# Side-chain swaps in a nanobody against a PemK/MazF family toxin

The target is a type II toxin-antitoxin system PemK/MazF family toxin from Bacteroidota, possibly a single domain of it.

Target sequence: MLIRPVVILAETSLDITTCFITTQVQWQESTDALLTPNIINGLKKPSLIRTSKIATLSKSLVKGVLGRLTVTEIANLDTKLKLLLQIS

Starting nanobody, numbered sequentially along the chain: QVQLQESGGGLVQAGGSLRVSCAASGRPVSEYRVAWFRQAPGKEREFLAAMSWSGGTDYGDSVRGRFTISRDYAKNSVDLQLDGLRPEDTAVYYCAAVGKYYYGRTAEFYDYWGQGTQVTVSS

A model of the two together, with the target as the first chain:
Amino acid sequence: MLIRPVVILAETSLDITTCFITTQVQWQESTDALLTPNIINGLKKPSLIRTSKIATLSKSLVKGVLGRLTVTEIANLDTKLKLLLQIS
Amino acid sequence: QVQLQESGGGLVQAGGSLRVSCAASGRPVSEYRVAWFRQAPGKEREFLAAMSWSGGTDYGDSVRGRFTISRDYAKNSVDLQLDGLRPEDTAVYYCAAVGKYYYGRTAEFYDYWGQGTQVTVSS
């Protein structure tokens, strides 16, 4: 089982809905949200939240927390999720 | 920015119940994950429960089955019902908030805090 960073979009009692994070920023798509490393998000390299790469995982698979998103990063991610899902 | 105010603390006998309330102002509670922590003298803050922006709940192991978190949109509040109280539940109870998409239990990552409400459980 590969361990990789994710953003958790939602939780239920047993599961989490996630988007994968990748450092492959050269492959950016219009629905990706770019993250620049900072002390709040805990990233070490420029990264993309791949909103198109949604997975549901058991909560028991979460191994740790790198950080959290800033207000600006949340707003941008919300914009990208709206674009992906074609909702206003 | 959101401001948080706890209420509902007090003195109660062992086995009793209290309801603590976290009233939010400035922003809707639906924009945040709102969590309850407690801190007894000389101890670290302990995660109790959280209400995620999407309505999912998360309970700490020590309080599962005794405490119930709920959200009231009309009052813009997140409440914690404390049942089966024991003397070791004596602590200052704190409400905290962080933006959506954080789902952890680590107090240092919560950005907004109330002043706390004292709960004292007598034996």

All structures and binding effects described here come from computed models of the complex, and none has been measured.

## Tyr101Ile

Compared with the starting design, Tyr101Ile is computed to be strongly negative for binding. The binder's Tyr101, in CDR3, lies against the target's Val7, Leu9, Leu69, Ile74, Leu77 and Asp78, and also hydrogen-bonds to Asp78. With isoleucine, the model finds no reliable placement for the binder. Greasiness alone appears insufficient: this site probably needs the ring's reach, the hydroxyl, or both. The starting design remains the incumbent, the best so far.

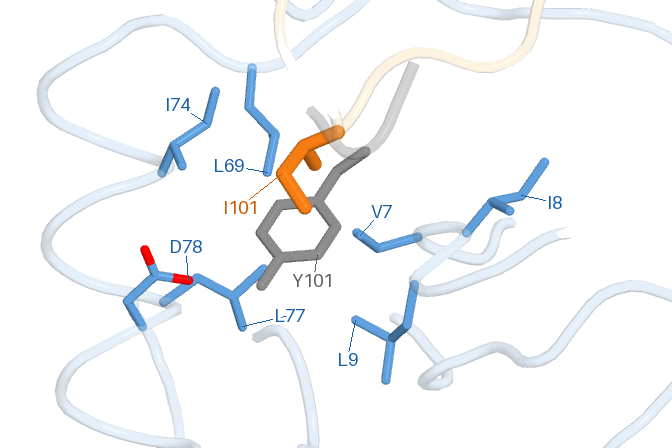
Tyr101Ile near target Val7, Leu9, Ile74, Leu77 and Asp78, with the old side chain gray, the new one orange and target residues blue. Throughout, dashed lines are the polar contacts of just the one model drawn; the description keeps to bonds found in a majority of the models.

## Gly99Leu

The computation for Gly99Leu gives tighter binding. Gly99, in CDR3, only grazes the target's Ile74, whereas leucine rests on both Val71 and Ile74. These helix residues offer a nonpolar surface, and covering it is the likely benefit. Elsewhere, the binder's Trp53 settles against target Ile8, Leu9 and Ala10, while its Tyr103 loses contact with the last two. This mutant becomes the incumbent.

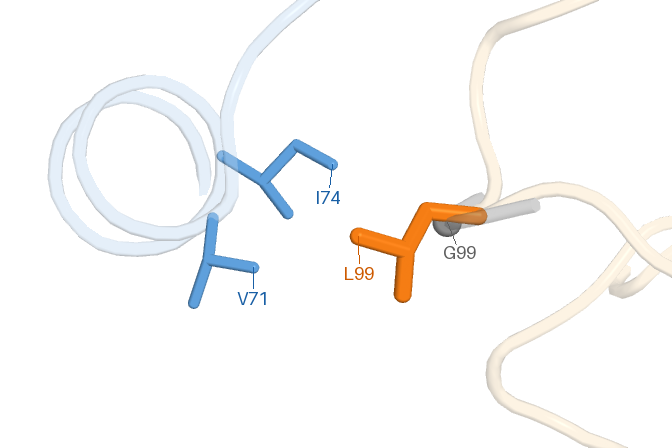
Gly99Leu beside target Val71 and Ile74.

## Trp53Phe

The Trp53Phe mutant shows reduced predicted binding. Trp53, in CDR2, covers the target strand from Ile8 to Ala10 and hydrogen-bonds to the backbone of Leu9. Phenylalanine is smaller, lacks the indole NH and keeps no stable contact. The binder's nearby Ser54 and Gly56 also lose their holds on target Ala10 and Glu11, suggesting that tryptophan helps seat the whole loop. Trp53 stays.

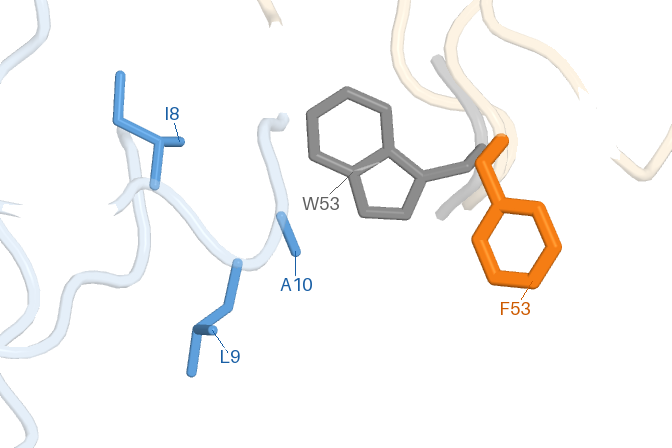
Trp53Phe beside target Ile8, Leu9 and Ala10.

## Phe109Leu

Phe109Leu is a predicted loss for binding. In the incumbent, this CDR3 phenylalanine only brushes the target's Arg68, and leucine makes similarly faint contact with Val65 and Arg68. The binder's Trp53 also loses its packing on the target strand. The local contacts say little about the loss, although a flat ring may suit this target loop better than a branched chain. The swap is dropped.

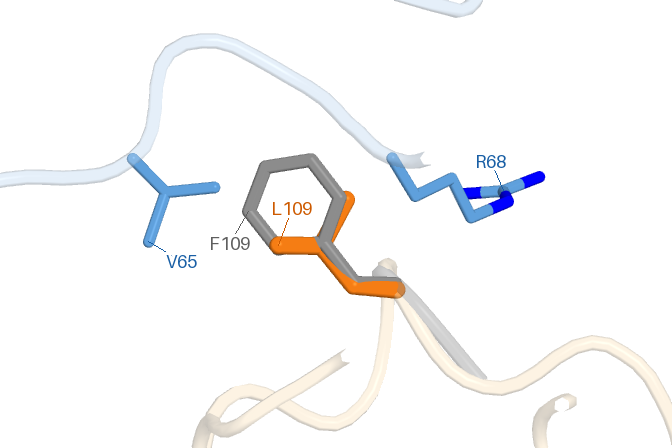
Phe109Leu near target Val65 and Arg68.

## Lys100Ala with Phe109Leu

On this prediction, Lys100Ala and Phe109Leu together would make binding much weaker. The binder's Lys100, in CDR3, leans on target Ile74 and forms a salt bridge with Asp78, and alanine has neither the length nor the charge to do the same. No dependable complex emerges. Since Phe109Leu alone costs less, removing the lysine probably adds to the damage. Neither swap is kept.

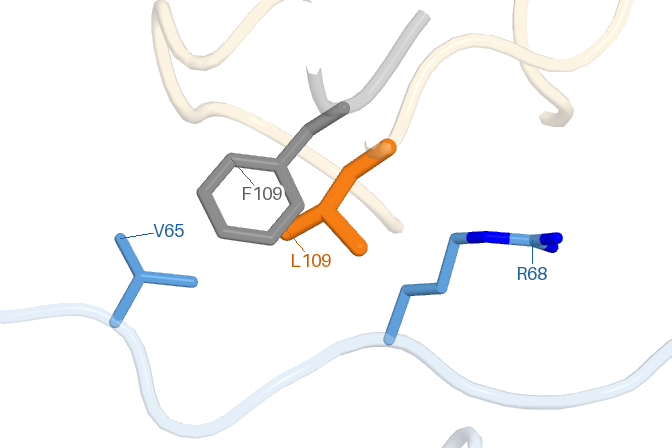
The Phe109Leu swap of this double mutant, near target Val65 and Arg68.

## Ser54Asn with Phe109Tyr

If Ser54Asn and Phe109Tyr are made, the binder is expected to bind better. In CDR2, Asn54 does what serine did, touching target Ala10 and hydrogen-bonding to the backbone of Glu11. The visible gain is in CDR3, where Tyr109 replaces a glancing contact with packing along target Val65, Gly67 and Arg68, plus a hydrogen bond from its own backbone to Arg68.

A ring with a polar tip plausibly suits this partly exposed loop, but the paired swaps cannot be credited separately. Trp53 loses its strand packing here too, so that change need not spoil a design. Both swaps join Leu99 in the new incumbent.

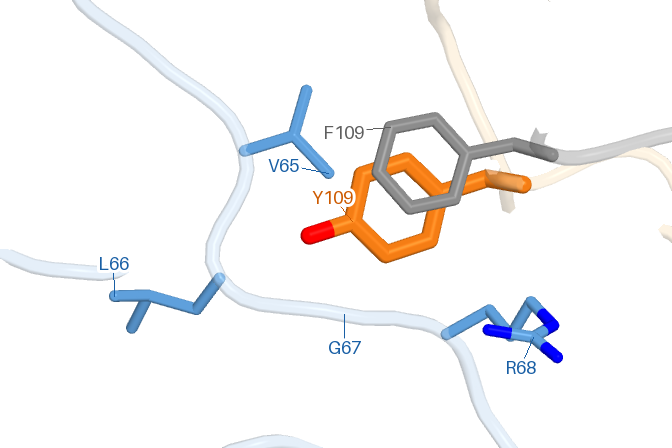
The Phe109Tyr swap of this double mutant, along target Val65, Leu66, Gly67 and Arg68.

## Leu99Phe

Set against the incumbent, Leu99Phe is computed to be sharply negative for binding. Phenylalanine keeps leucine's contact with target Ile74 but loses Val71. Farther away, the binder's Tyr103 shifts from target Ile16 toward Leu9 and Ala10, Trp53 loses its hydrogen bond to Leu9, and Asp58 loses its salt bridge with target Lys59. The rigid ring seems to fit the helix poorly enough to disturb the wider interface. Leu99 stays.

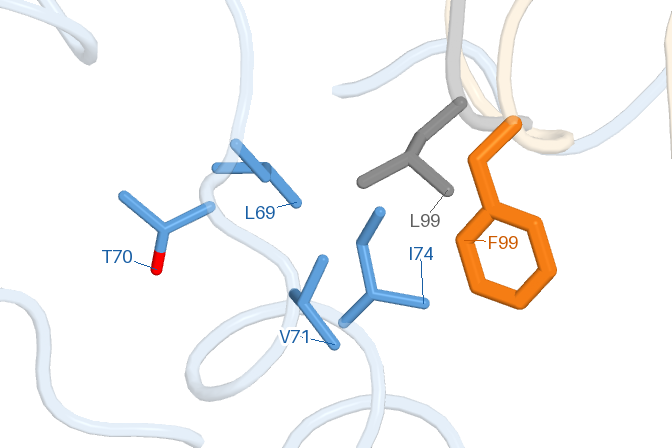
Leu99Phe near target Leu69, Thr70, Val71 and Ile74.

## Asn54Ser with Leu99Pro

Weaker binding is computed for Asn54Ser combined with Leu99Pro. Restoring serine preserves the contacts with target Ala10 and Glu11. Proline, however, gives up leucine's packing on Val71 and Ile74 and merely skims Arg68 and Ile74. A few contacts come and go elsewhere. The short, constrained proline is the likelier cause, though this mutant does not isolate it. The incumbent holds.

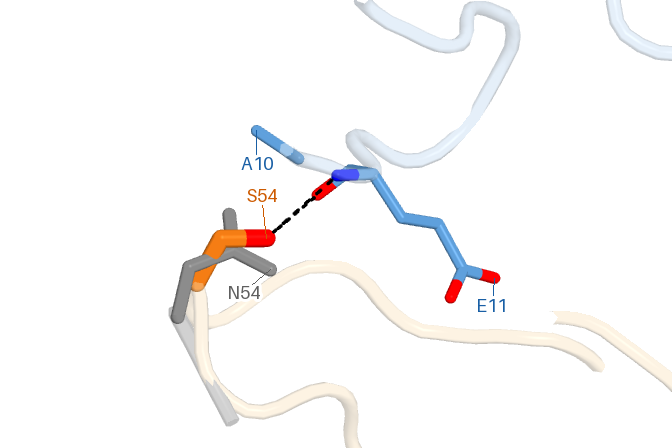
The Asn54Ser swap of this double mutant, beside target Ala10 and Glu11.

## Lys100Pro

The Lys100Pro mutant shows greatly reduced binding in the model. The salt bridge to target Asp78 disappears, contact with Ile74 becomes marginal, and the binder's neighboring Leu99 slips off Val71. Proline may distort CDR3, but it also shares alanine's lack of length and charge, so both results point to a need for what lysine supplies. Lys100 is retained.

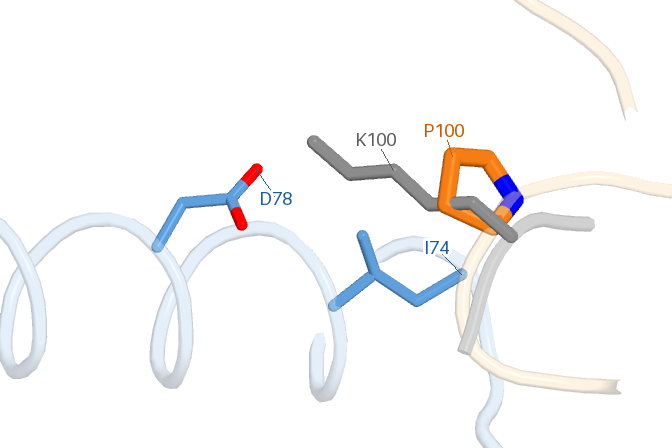
Lys100Pro beside target Ile74 and Asp78.

## Thr57Ser

Thr57Ser is a loss for binding in the prediction. The backbone of Thr57, in CDR2, hydrogen-bonds to target Lys59. Serine lacks that bond and only lightly touches Glu11, Thr12, Ser13 and Lys59, while the binder's Tyr103 loses target Val62. Because the missing bond belongs to the backbone, the effect is probably indirect: threonine's branched side chain may hold the chain in a suitable shape. Thr57 stays.

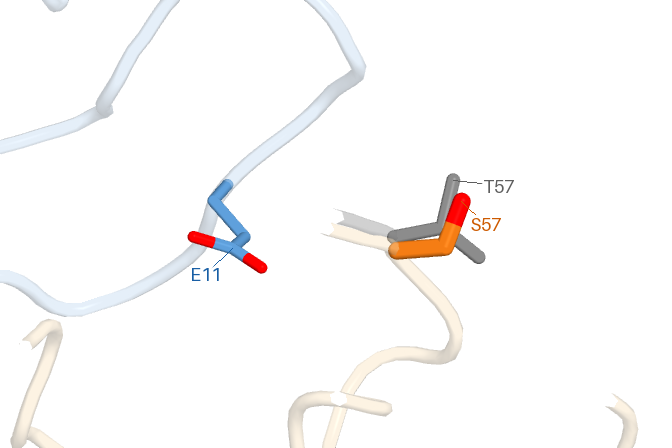
Thr57Ser near target Glu11.

## Tyr101Ser

By this calculation, Tyr101Ser would make binding far weaker. In the incumbent, Tyr101 nestles among target Ile8, Leu9, Ile74, Leu77 and Asp78, still hydrogen-bonded to Asp78. With serine, no trustworthy docking is found. Isoleucine offers only a nonpolar body and serine only a short-reaching hydroxyl, which suggests that the site favors tyrosine's combination of a broad ring and a distant polar tip. The swap is discarded.

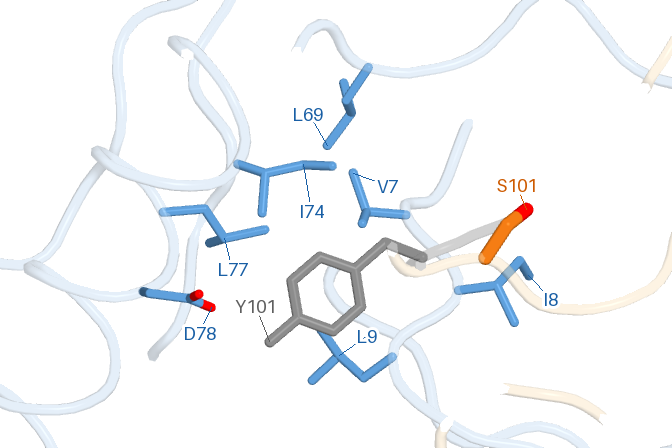
Tyr101Ser, with the mutant laid onto the earlier design's pose, near target Ile8, Leu9, Ile74, Leu77 and Asp78.

## Ser52Glu

With Ser52Glu, the binder is predicted to bind much worse. Ser52, in CDR2, sits against target Glu11 and hydrogen-bonds to it. Glutamate puts a negative charge beside that carboxylate instead. The binder's Asn54 also loses its bond to the Glu11 backbone, and Asp58 parts from target Lys59. Repulsion and added bulk probably push CDR2 out of place. Ser52 is kept.

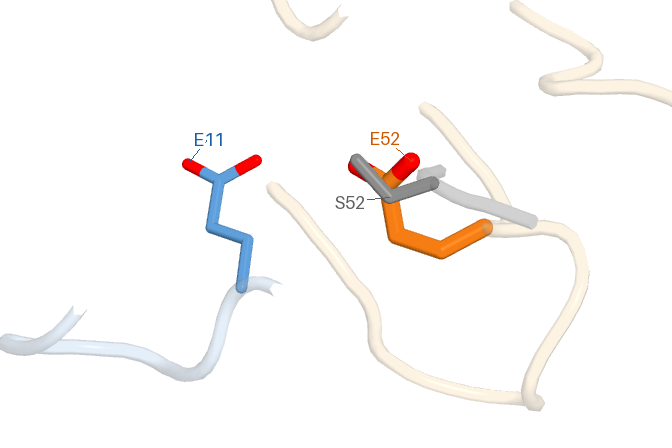
Ser52Glu beside target Glu11.

## Asp58Arg

Relative to the incumbent, Asp58Arg is computed to be very negative for binding. Asp58, in CDR2, forms a salt bridge with target Lys59 while lying close to the like-charged Glu11. Arginine could in principle pair with Glu11, but it hardly reaches it, and the bridge is gone. The binder's Thr57 and Tyr103 lose Lys59 as well. Attraction to the lysine appears to matter more than the nearby repulsion, so Asp58 stays.

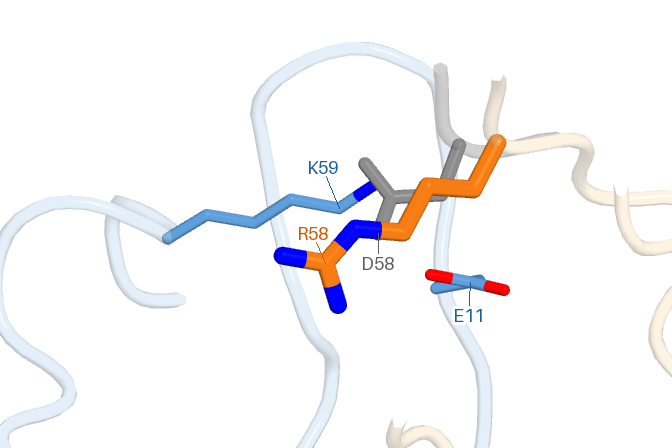
Asp58Arg near target Glu11 and Lys59.

## Tyr101Ser with Tyr103Glu

The calculation for Tyr101Ser together with Tyr103Glu gives much weaker binding. Tyr103, in CDR3, spans target Ile8, Glu11, Ile16, Lys59 and Val62. With both rings removed, the binder has no credible position on the target. Glutamate would seem ill suited to a largely nonpolar patch beside Glu11, but Tyr101Ser alone has the same effect, so the cost of Tyr103Glu is unknown. Both tyrosines remain.

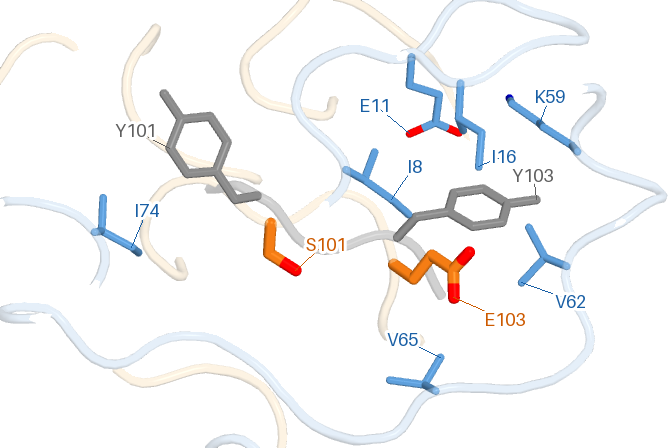
Tyr103Glu and Tyr101Ser near target Ile8, Glu11, Ile16, Lys59, Val62 and Ile74.

## Asn54Gly

The Asn54Gly mutant shows diminished predicted binding. Glycine maintains neither the packing on target Ala10 nor the hydrogen bond to the Glu11 backbone. Serine and asparagine both make these contacts, so a small polar side chain seems useful here, and glycine may also loosen the loop. Asn54 is retained.

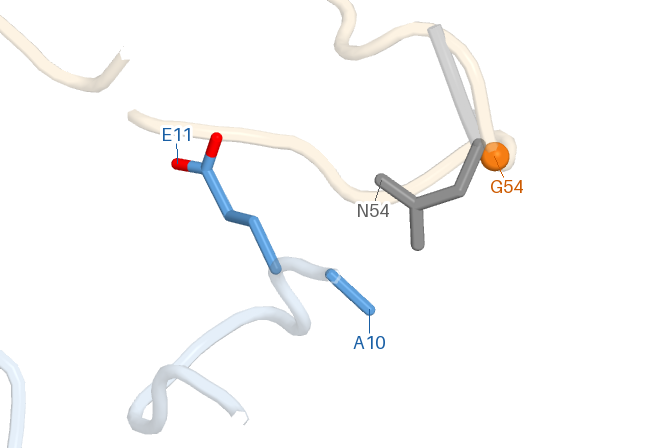
Asn54Gly beside target Ala10 and Glu11.

## Tyr102Phe

Tyr102Phe is a predicted gain for binding. Tyr102, in CDR3, rests on target Val65 and makes no hydrogen bond to the target. Phenylalanine keeps Val65 and adds Arg68, while the binder's Tyr109 picks up target Leu66. Shedding an unpaired hydroxyl may let the ring sit closer and make it cheaper to bury. This mutant becomes the incumbent.

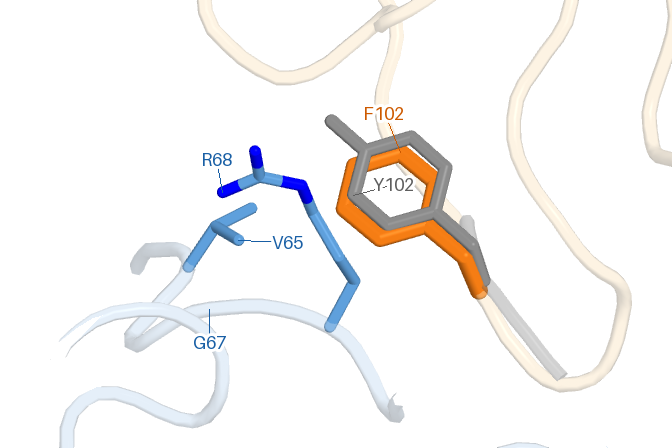
Tyr102Phe near target Val65, Gly67 and Arg68.

## The resulting design

The best design overall carries Ser54Asn, Gly99Leu, Tyr102Phe and Phe109Tyr. It is predicted to bind far better than the starting nanobody, with a confidently modelled interface.

Final sequence: QVQLQESGGGLVQAGGSLRVSCAASGRPVSEYRVAWFRQAPGKEREFLAAMSWNGGTDYGDSVRGRFTISRDYAKNSVDLQLDGLRPEDTAVYYCAAVLKYFYGRTAEYYDYWGQGTQVTVSS

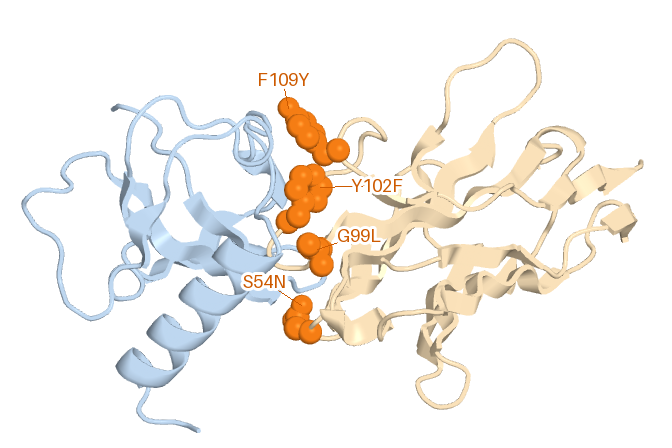
The whole final complex, with the target pale blue, the binder pale orange and side chains that differ from the start as orange spheres.

## What this target wants from a binder

Along the target helix, the predictions favor three consecutive CDR3 residues: Leu99 to cover Val71 and Ile74, Lys100 to pair with Asp78, and Tyr101 to bridge helix and strand while bonding to Asp78. On the target loop from Val65 to Arg68, they favor rings, with phenylalanine at binder position 102 and probably tyrosine at 109. The binder's Asp111 adds a salt bridge to Arg68, and its Tyr103 covers target Ile8, Ile16 and Val62, though neither is tested alone.

Around the target strand and Lys59, the models prefer Trp53, small polar side chains at binder positions 52 and 54, Thr57 and an acidic residue at 58. The binder's Arg33, never varied, pairs with target Glu11.

The predictions argue against shrinking Trp53 or Tyr101, removing the charge of Lys100, and placing phenylalanine at 99 or proline at 99 or 100. They also disfavor glycine at 54, serine at 57, leucine at 109, an acid at 52 facing target Glu11, and a base at 58 facing target Lys59.